# Redesigning a minibinder against acireductone dioxygenase

The target is acireductone dioxygenase from Rhodobacterales, possibly a single domain: MPSTGNSVVIHSALANVADFKALVERCMPDQGCVEVQNDQSGKEHSWHQHDSDETIVVLDGQLLFYWEGGEVVCGSGDVIELPRGVRHGSKASFGDVRYLISFAKVDLTR

The starting design is a 91-residue minibinder: MNEFFLEVLSNLSSDTRELIFDILESFANVEIESEENDRFGPFIRFVLRSDDVEQQLWIYARDGNAVFLNGRGKYEYSFDPESGRIRVYPV

In silico complex, binder last:
């Protein structure tokens, strides 16, 4: 039985990763953190979940991102909206990847 | 500033390093600590204070990961050493 509806949303090439400082500032929650993560080729963060919404922006390289509703390969500028409680994982399947995680729901369409 | 601090800075991308220095310059008080954890080894924690603002910045010695933490008031921290993620909860 598939999960109830599509909870993860992927935006292709939405973020302007060339303006790194502006991106971090836009993603910074009032209370919480932004993490810049570097995963070496083959690194995997297998099936887990979090109690908060997350916004993930791929900066360089490609990230295999998977959840119970599907999987996607995200590249530079792609944005992943990850609702709290969604089981998911990620893998640096295509070489090193650098990405940003905001531990909040961030609207990067504006 | 010691040899460990210089090593950590050298592992960062240039845009991350530039942002870190911009942040450090914007605060009147900067406290620098080095800490260890079982999974990721040593890391550097900056506690940055001005009037009514407190912020933290964590940089791991391995992997070149950086965590920019925005924290005002009283907070509880949950640290996942396997992923290097910090969760901040207001109290």
């Amino acid at each position: 039985m598939p999960s109830t509806g599509n909870s993860v949303v992927i935006h292709s090439a939405l973020a302007n990763v060339a303006d790194f400082k502006a991106l971090v500032e836009r993603c910074m929650p009032d209370q919480g953190c932004v993490e810049v993560q570097n995963d070496q080729s083959g690194k995997e963060h297998s099936w887990h979940q979090h109690d908060s919404d997350e916004t993930i922006v791929v900066l360089d390289g490609q990230l295999l991102f998977y959840w119970e509703g599907g999987e996607v390969v995200c590249g530079s500028g792609d944005v992943i909206e990850l609702p709290r409680g969604v089981r998911h994982g990620s893998k640096a399947s295509f070489g090193d990847v650098r990405y940003l995680i905001s531990f909040a729901k961030v609207d990067l369409t504006r | 500033m010691n040899e460990f601090f210089l090593e950590v800075l050298s592992n960062l991308s240039s845009d991350t390093r530039e942002l870190i220095f911009d942040i450090l310059e914007s605060f009147a008080n900067v406290e620098i600590e080095s800490e260890e954890n079982d999974r990721f080894g040593p890391f550097i924690r900056f506690v940055l204070r001005s009037d009514d603002v407190e912020q933290q910045l964590w940089i791991y010695a391995r992997d070149g990961n950086a965590v920019f933490l925005n924290g005002r008031g009283k907070y509880e921290y949950s640290f996942d050493p396997e992923s290097g993620r910090i969760r901040v909860y207001p109290v």

Every structure and change in binding here is computed, not measured.

The binder's fourth strand runs alongside a target strand, with A66, F68 and N70 making backbone hydrogen bonds to target V36, V34 and G32. On the binder's second helix, L19 rests against target F20, K21 and V24, while D15 touches target F20 and forms a salt bridge with target R98. The sixth strand reaches target I101 and F103.

Candidate 1. Grafting D to N at position 15 and I to D at position 86 onto the starting design loosens its predicted grip. No reliable pose emerges. Asparagine lacks the charge that pairs with target R98, and aspartate may unsettle the binder's own strand, since I86 has no lasting target contact. The starting design remains the parent sequence, the best so far.

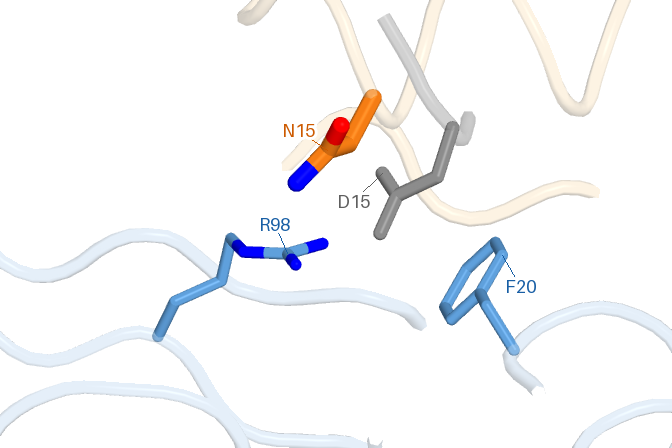
D to N at position 15, overlaid on the earlier pose, with the old side chain gray, the new one orange and target F20 and R98 blue. Each close-up shows one of several predicted models, with close polar atoms joined by dashes; the description keeps to bonds found in a majority of the models.

Candidate 2. Engineered into the parent sequence, S to A at position 13 and R to K at position 72 tighten predicted binding. Alanine rests against target R98, where serine made a hydrogen bond, and position 72 still only grazes target Q31. Binder T16 and S83 gain contacts with target F20 and H48, respectively. Neither replacement can be credited alone, and both carry forward.

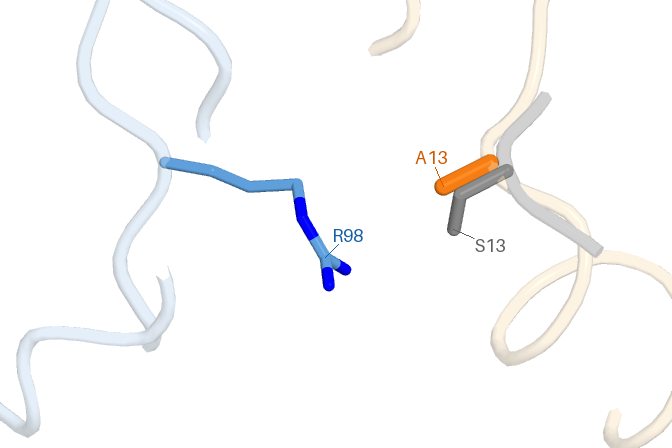
S to A at position 13, beside target R98.

Candidate 3. Combining D to K at position 15 with R to A at position 85 sharply reduces predicted affinity. The binder cannot be placed with confidence. Lysine would face the like charge of target R98, while alanine removes the side chain that hydrogen-bonds to target Y99 and touches I101.

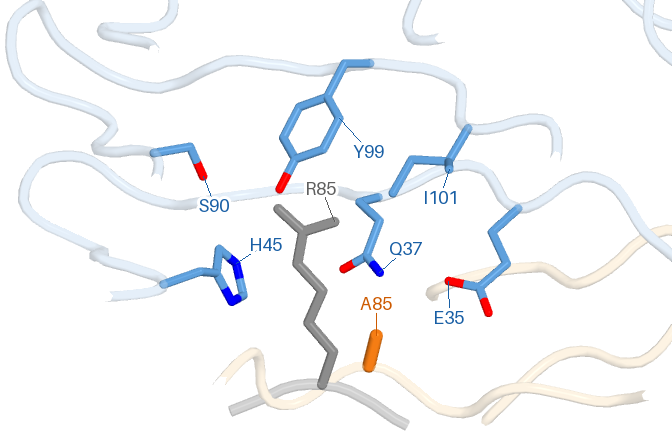
R to A at position 85, with target Q37, H45, Y99 and I101.

Candidate 4. L to E at position 19 with N to D at position 65 impairs predicted binding. Glutamate gains a salt bridge to target R98 but gives up leucine's contacts with target K21 and V24. Aspartate loses the hydrogen bond to the backbone of target N38 and sits near the negatively charged target E35. These costs seem to outweigh the new bridge.

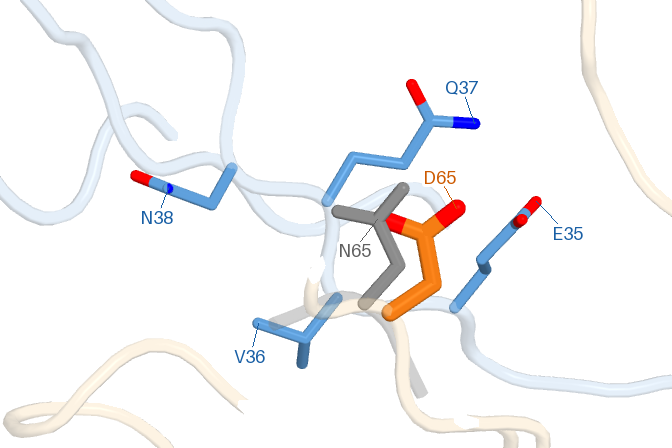
N to D at position 65, with target E35, Q37 and N38.

Candidate 5. Grafting D to M at position 15 and E to I at position 82 onto the parent sequence greatly loosens its modelled grip. The pose becomes uncertain. Methionine cannot keep the salt bridge to target R98, and isoleucine may disturb the loop's contact with target H48.

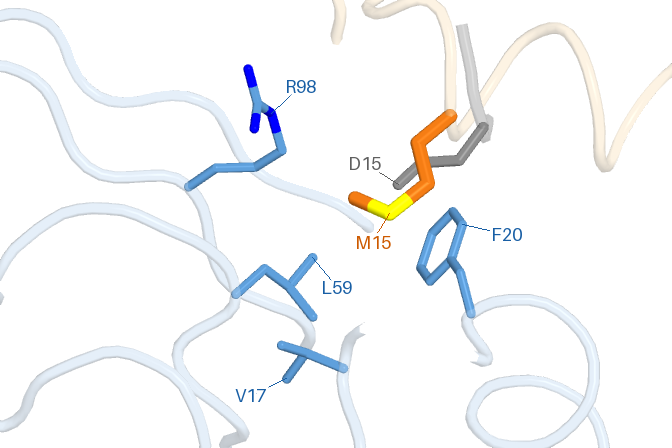
D to M at position 15, with target V17, F20, L59 and R98.

Candidate 6. Engineered into the parent sequence, D to E at position 15 and L to Q at position 19 roughly preserve predicted binding. Glutamate touches target R98 without a salt bridge and approaches the like charge of target D60. Glutamine keeps target F20 and hydrogen-bonds to R98, while binder I23 and S26 take over contact with target K21. Gains and losses appear to cancel, and neither replacement is kept.

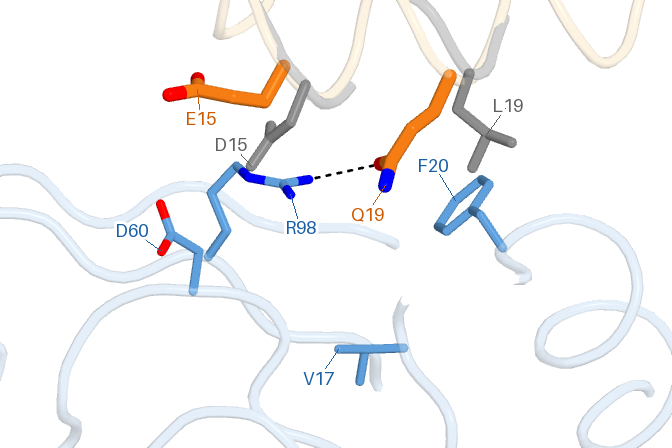
L to Q at position 19 and D to E at position 15, near target F20, D60 and R98, with the old binder overlaid on the new pose.

Candidate 7. Combining L to R at position 19 with N to D at position 65 sharply reduces computed affinity. Aspartate retains asparagine's contacts here, but arginine keeps only target F20 of leucine's three partners. The binder shifts, its D15 and T16 leaving target F20 and its L69 leaving target C33. A positive charge may sit poorly near target K21 and R98.

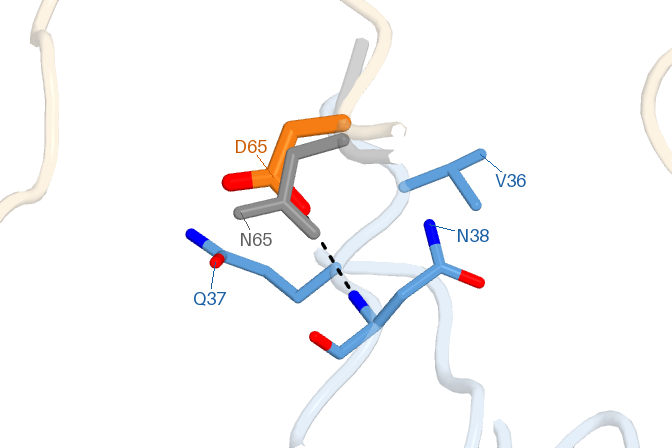
N to D at position 65, with target V36, Q37 and N38.

Candidate 8. D to N at position 22 with N to Q at position 65 impairs modelled binding. Position 22 loses a glancing contact with target K21. Glutamine still lies against target Q37 but misses the hydrogen bond to the backbone of target N38, perhaps because it is one carbon longer.

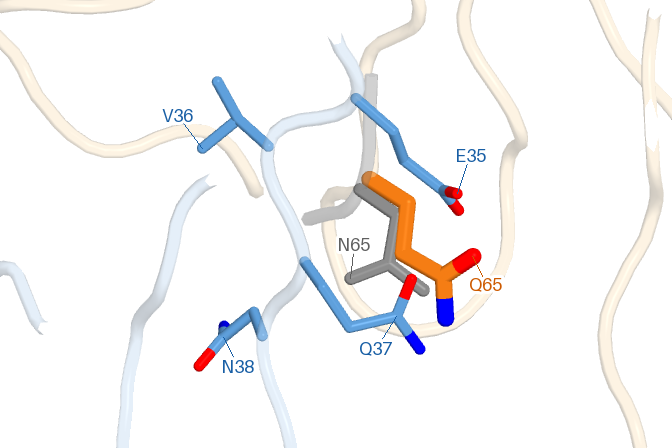
N to Q at position 65, with target E35, Q37 and N38.

Candidate 9. Grafting R to F at position 85 onto the parent sequence leaves its predicted grip about unchanged. The ring keeps target I101 and adds target Q37 and H45, but gives up arginine's hydrogen bond to target Y99. The trade looks even, and the parent sequence stands.

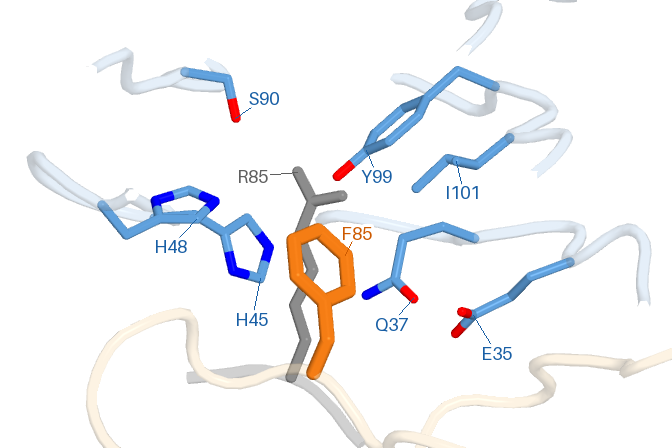
R to F at position 85, with target Q37, H45, Y99 and I101.

Candidate 10. Engineered into the parent sequence, A to V at position 66 tightens predicted binding. The contacts do not explain why: backbone pairing with target V36 is unchanged, and hydrogen bonds from binder N70 and Y75 to target D30 and Q31 disappear. Valine favors strand geometry, so it may steady the pairing strand. V66 carries forward.

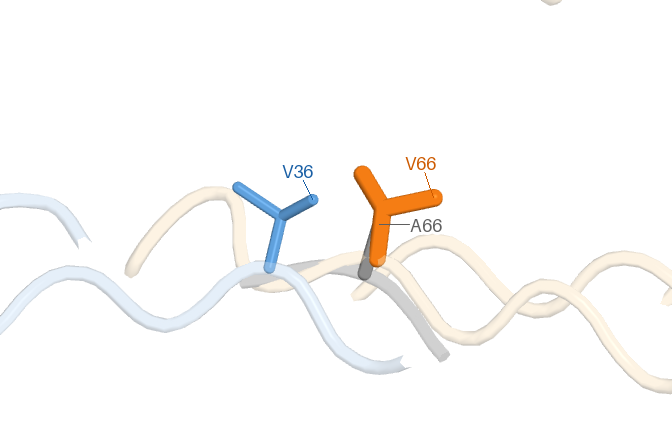
A to V at position 66, beside target V36.

Candidate 11. Combining F to L at position 68 with G to E at position 84 is roughly neutral for predicted affinity. Leucine, also hydrophobic, keeps the contact with target M28 and the backbone bond to V34. Glutamate adds a salt bridge to target K43 where glycine had no stable partner, while binder T16 leaves target F20. Neither replacement is adopted.

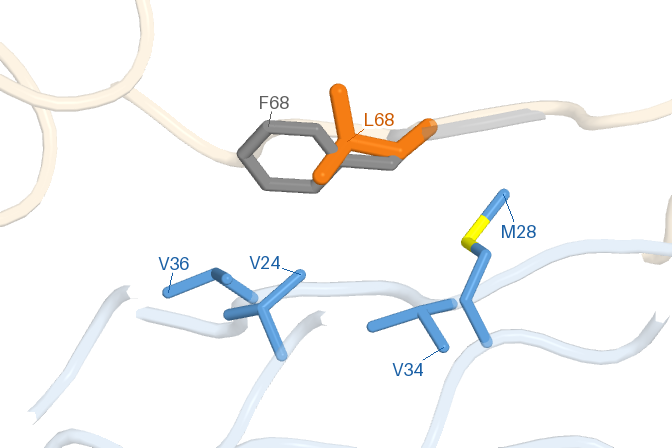
F to L at position 68, with target V24, M28, V34 and V36.

Candidate 12. T to E at position 16 with N to S at position 70 impairs computed binding. Glutamate turns a hydrogen bond with target R98 into a salt bridge, and serine retains asparagine's contacts while adding a bond to the backbone of target D30. The cost may lie elsewhere, as binder F68 leaves target M28 and binder K72 loses its backbone bond to target Q31.

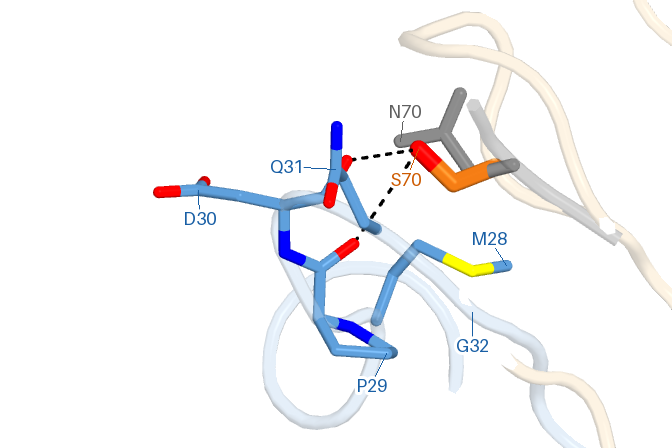
N to S at position 70, beside the target loop from M28 to G32.

Candidate 13. Grafting D to E at position 15 and L to K at position 19 onto the parent sequence greatly loosens its predicted grip. There is no trustworthy pose to inspect. Because E15 is tolerated alongside Q19, suspicion falls on lysine, which would replace hydrophobic packing with positive charge near target K21 and R98.

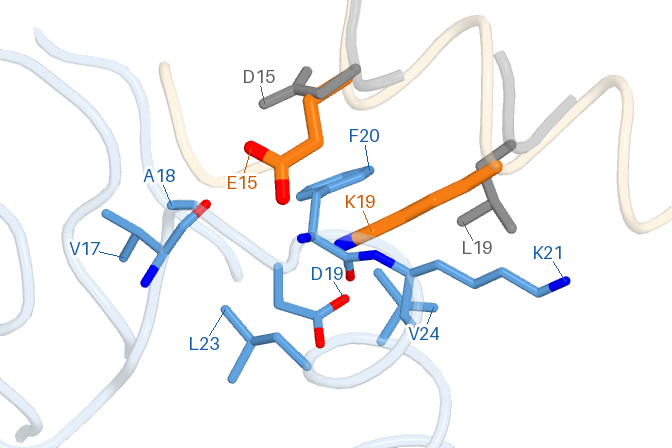
L to K at position 19 and D to E at position 15, overlaid on the earlier pose near target F20, K21 and V24.

Candidate 14. Engineered into the parent sequence, D to K at position 15 greatly loosens predicted binding. This replacement alone is enough to leave the pose unresolved. The likely reason is that attraction to target R98 becomes repulsion.

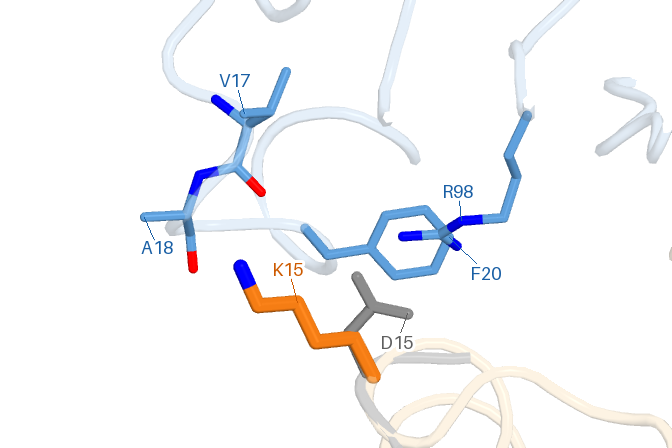
D to K at position 15, overlaid on the earlier pose near target F20 and R98.

Candidate 15. Combining Y to F at position 60 with R to F at position 85 enhances predicted affinity. Where arginine touches only target I101, F85 also nestles against target Q37, H45 and H48, and binder E82 gains a backbone bond to target S46. Position 60 has no lasting target contact either way. Since F85 alone is neutral in an earlier parent sequence, the gain belongs to the pair, and both carry forward.

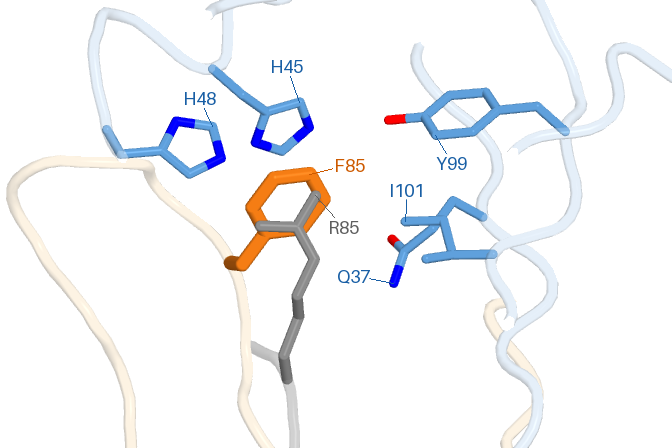
R to F at position 85, near target Q37, H45, H48 and I101, with the old binder overlaid on the new pose.

Candidate 16. Y to W at position 75 hardly moves predicted binding. The larger ring exchanges a hydrogen bond to target Q31 for packing against target Q31 and G32, apparently an even swap, and is not kept.

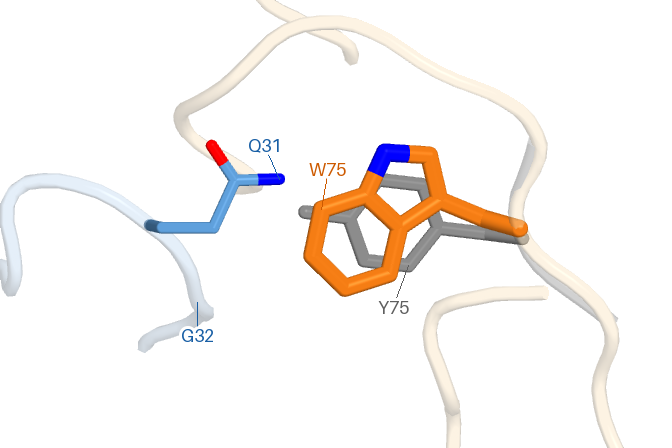
Y to W at position 75, beside target Q31 and G32.

The best design is candidate 15, which carries A13, F60, V66, K72 and F85 and is predicted to bind far better than the start, with a confidently modelled interface: MNEFFLEVLSNLASDTRELIFDILESFANVEIESEENDRFGPFIRFVLRSDDVEQQLWIFARDGNVVFLNGKGKYEYSFDPESGFIRVYPV

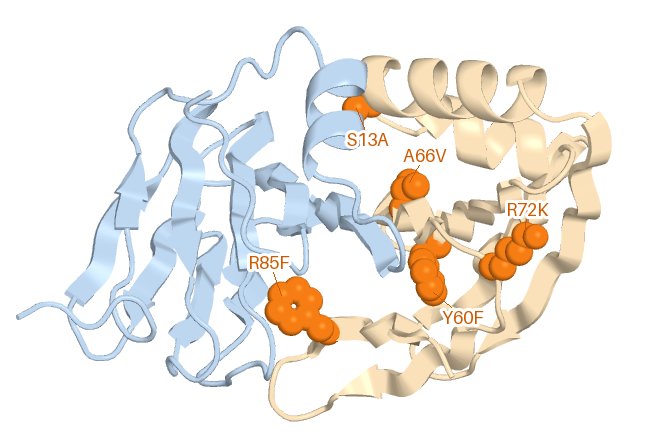
The final complex, with the target pale blue, the binder pale orange and side chains that differ from the start as orange spheres.

The predictions favor a binder whose residues 64 to 70 run along the target's strand from G32 to N38. That means strand-friendly valine at 66, a hydrophobic phenylalanine or leucine at 68 against target M28, and asparagine at 65 to bond with target N38. Aspartate and glutamine at 65 both fare worse, though only tested with other replacements.

On the helix, they favor aspartate at 15 facing target R98 and leucine at 19 over target F20, K21 and V24, although glutamate and glutamine together are tolerated. At 85, phenylalanine suits the patch around target H45 and I101, with a predicted gain seen only alongside F60 in the V66 background. Avoid lysine at 15 above all, and be wary of neutral residues there or positive ones at 19. An extra salt bridge does not by itself promise tighter predicted binding.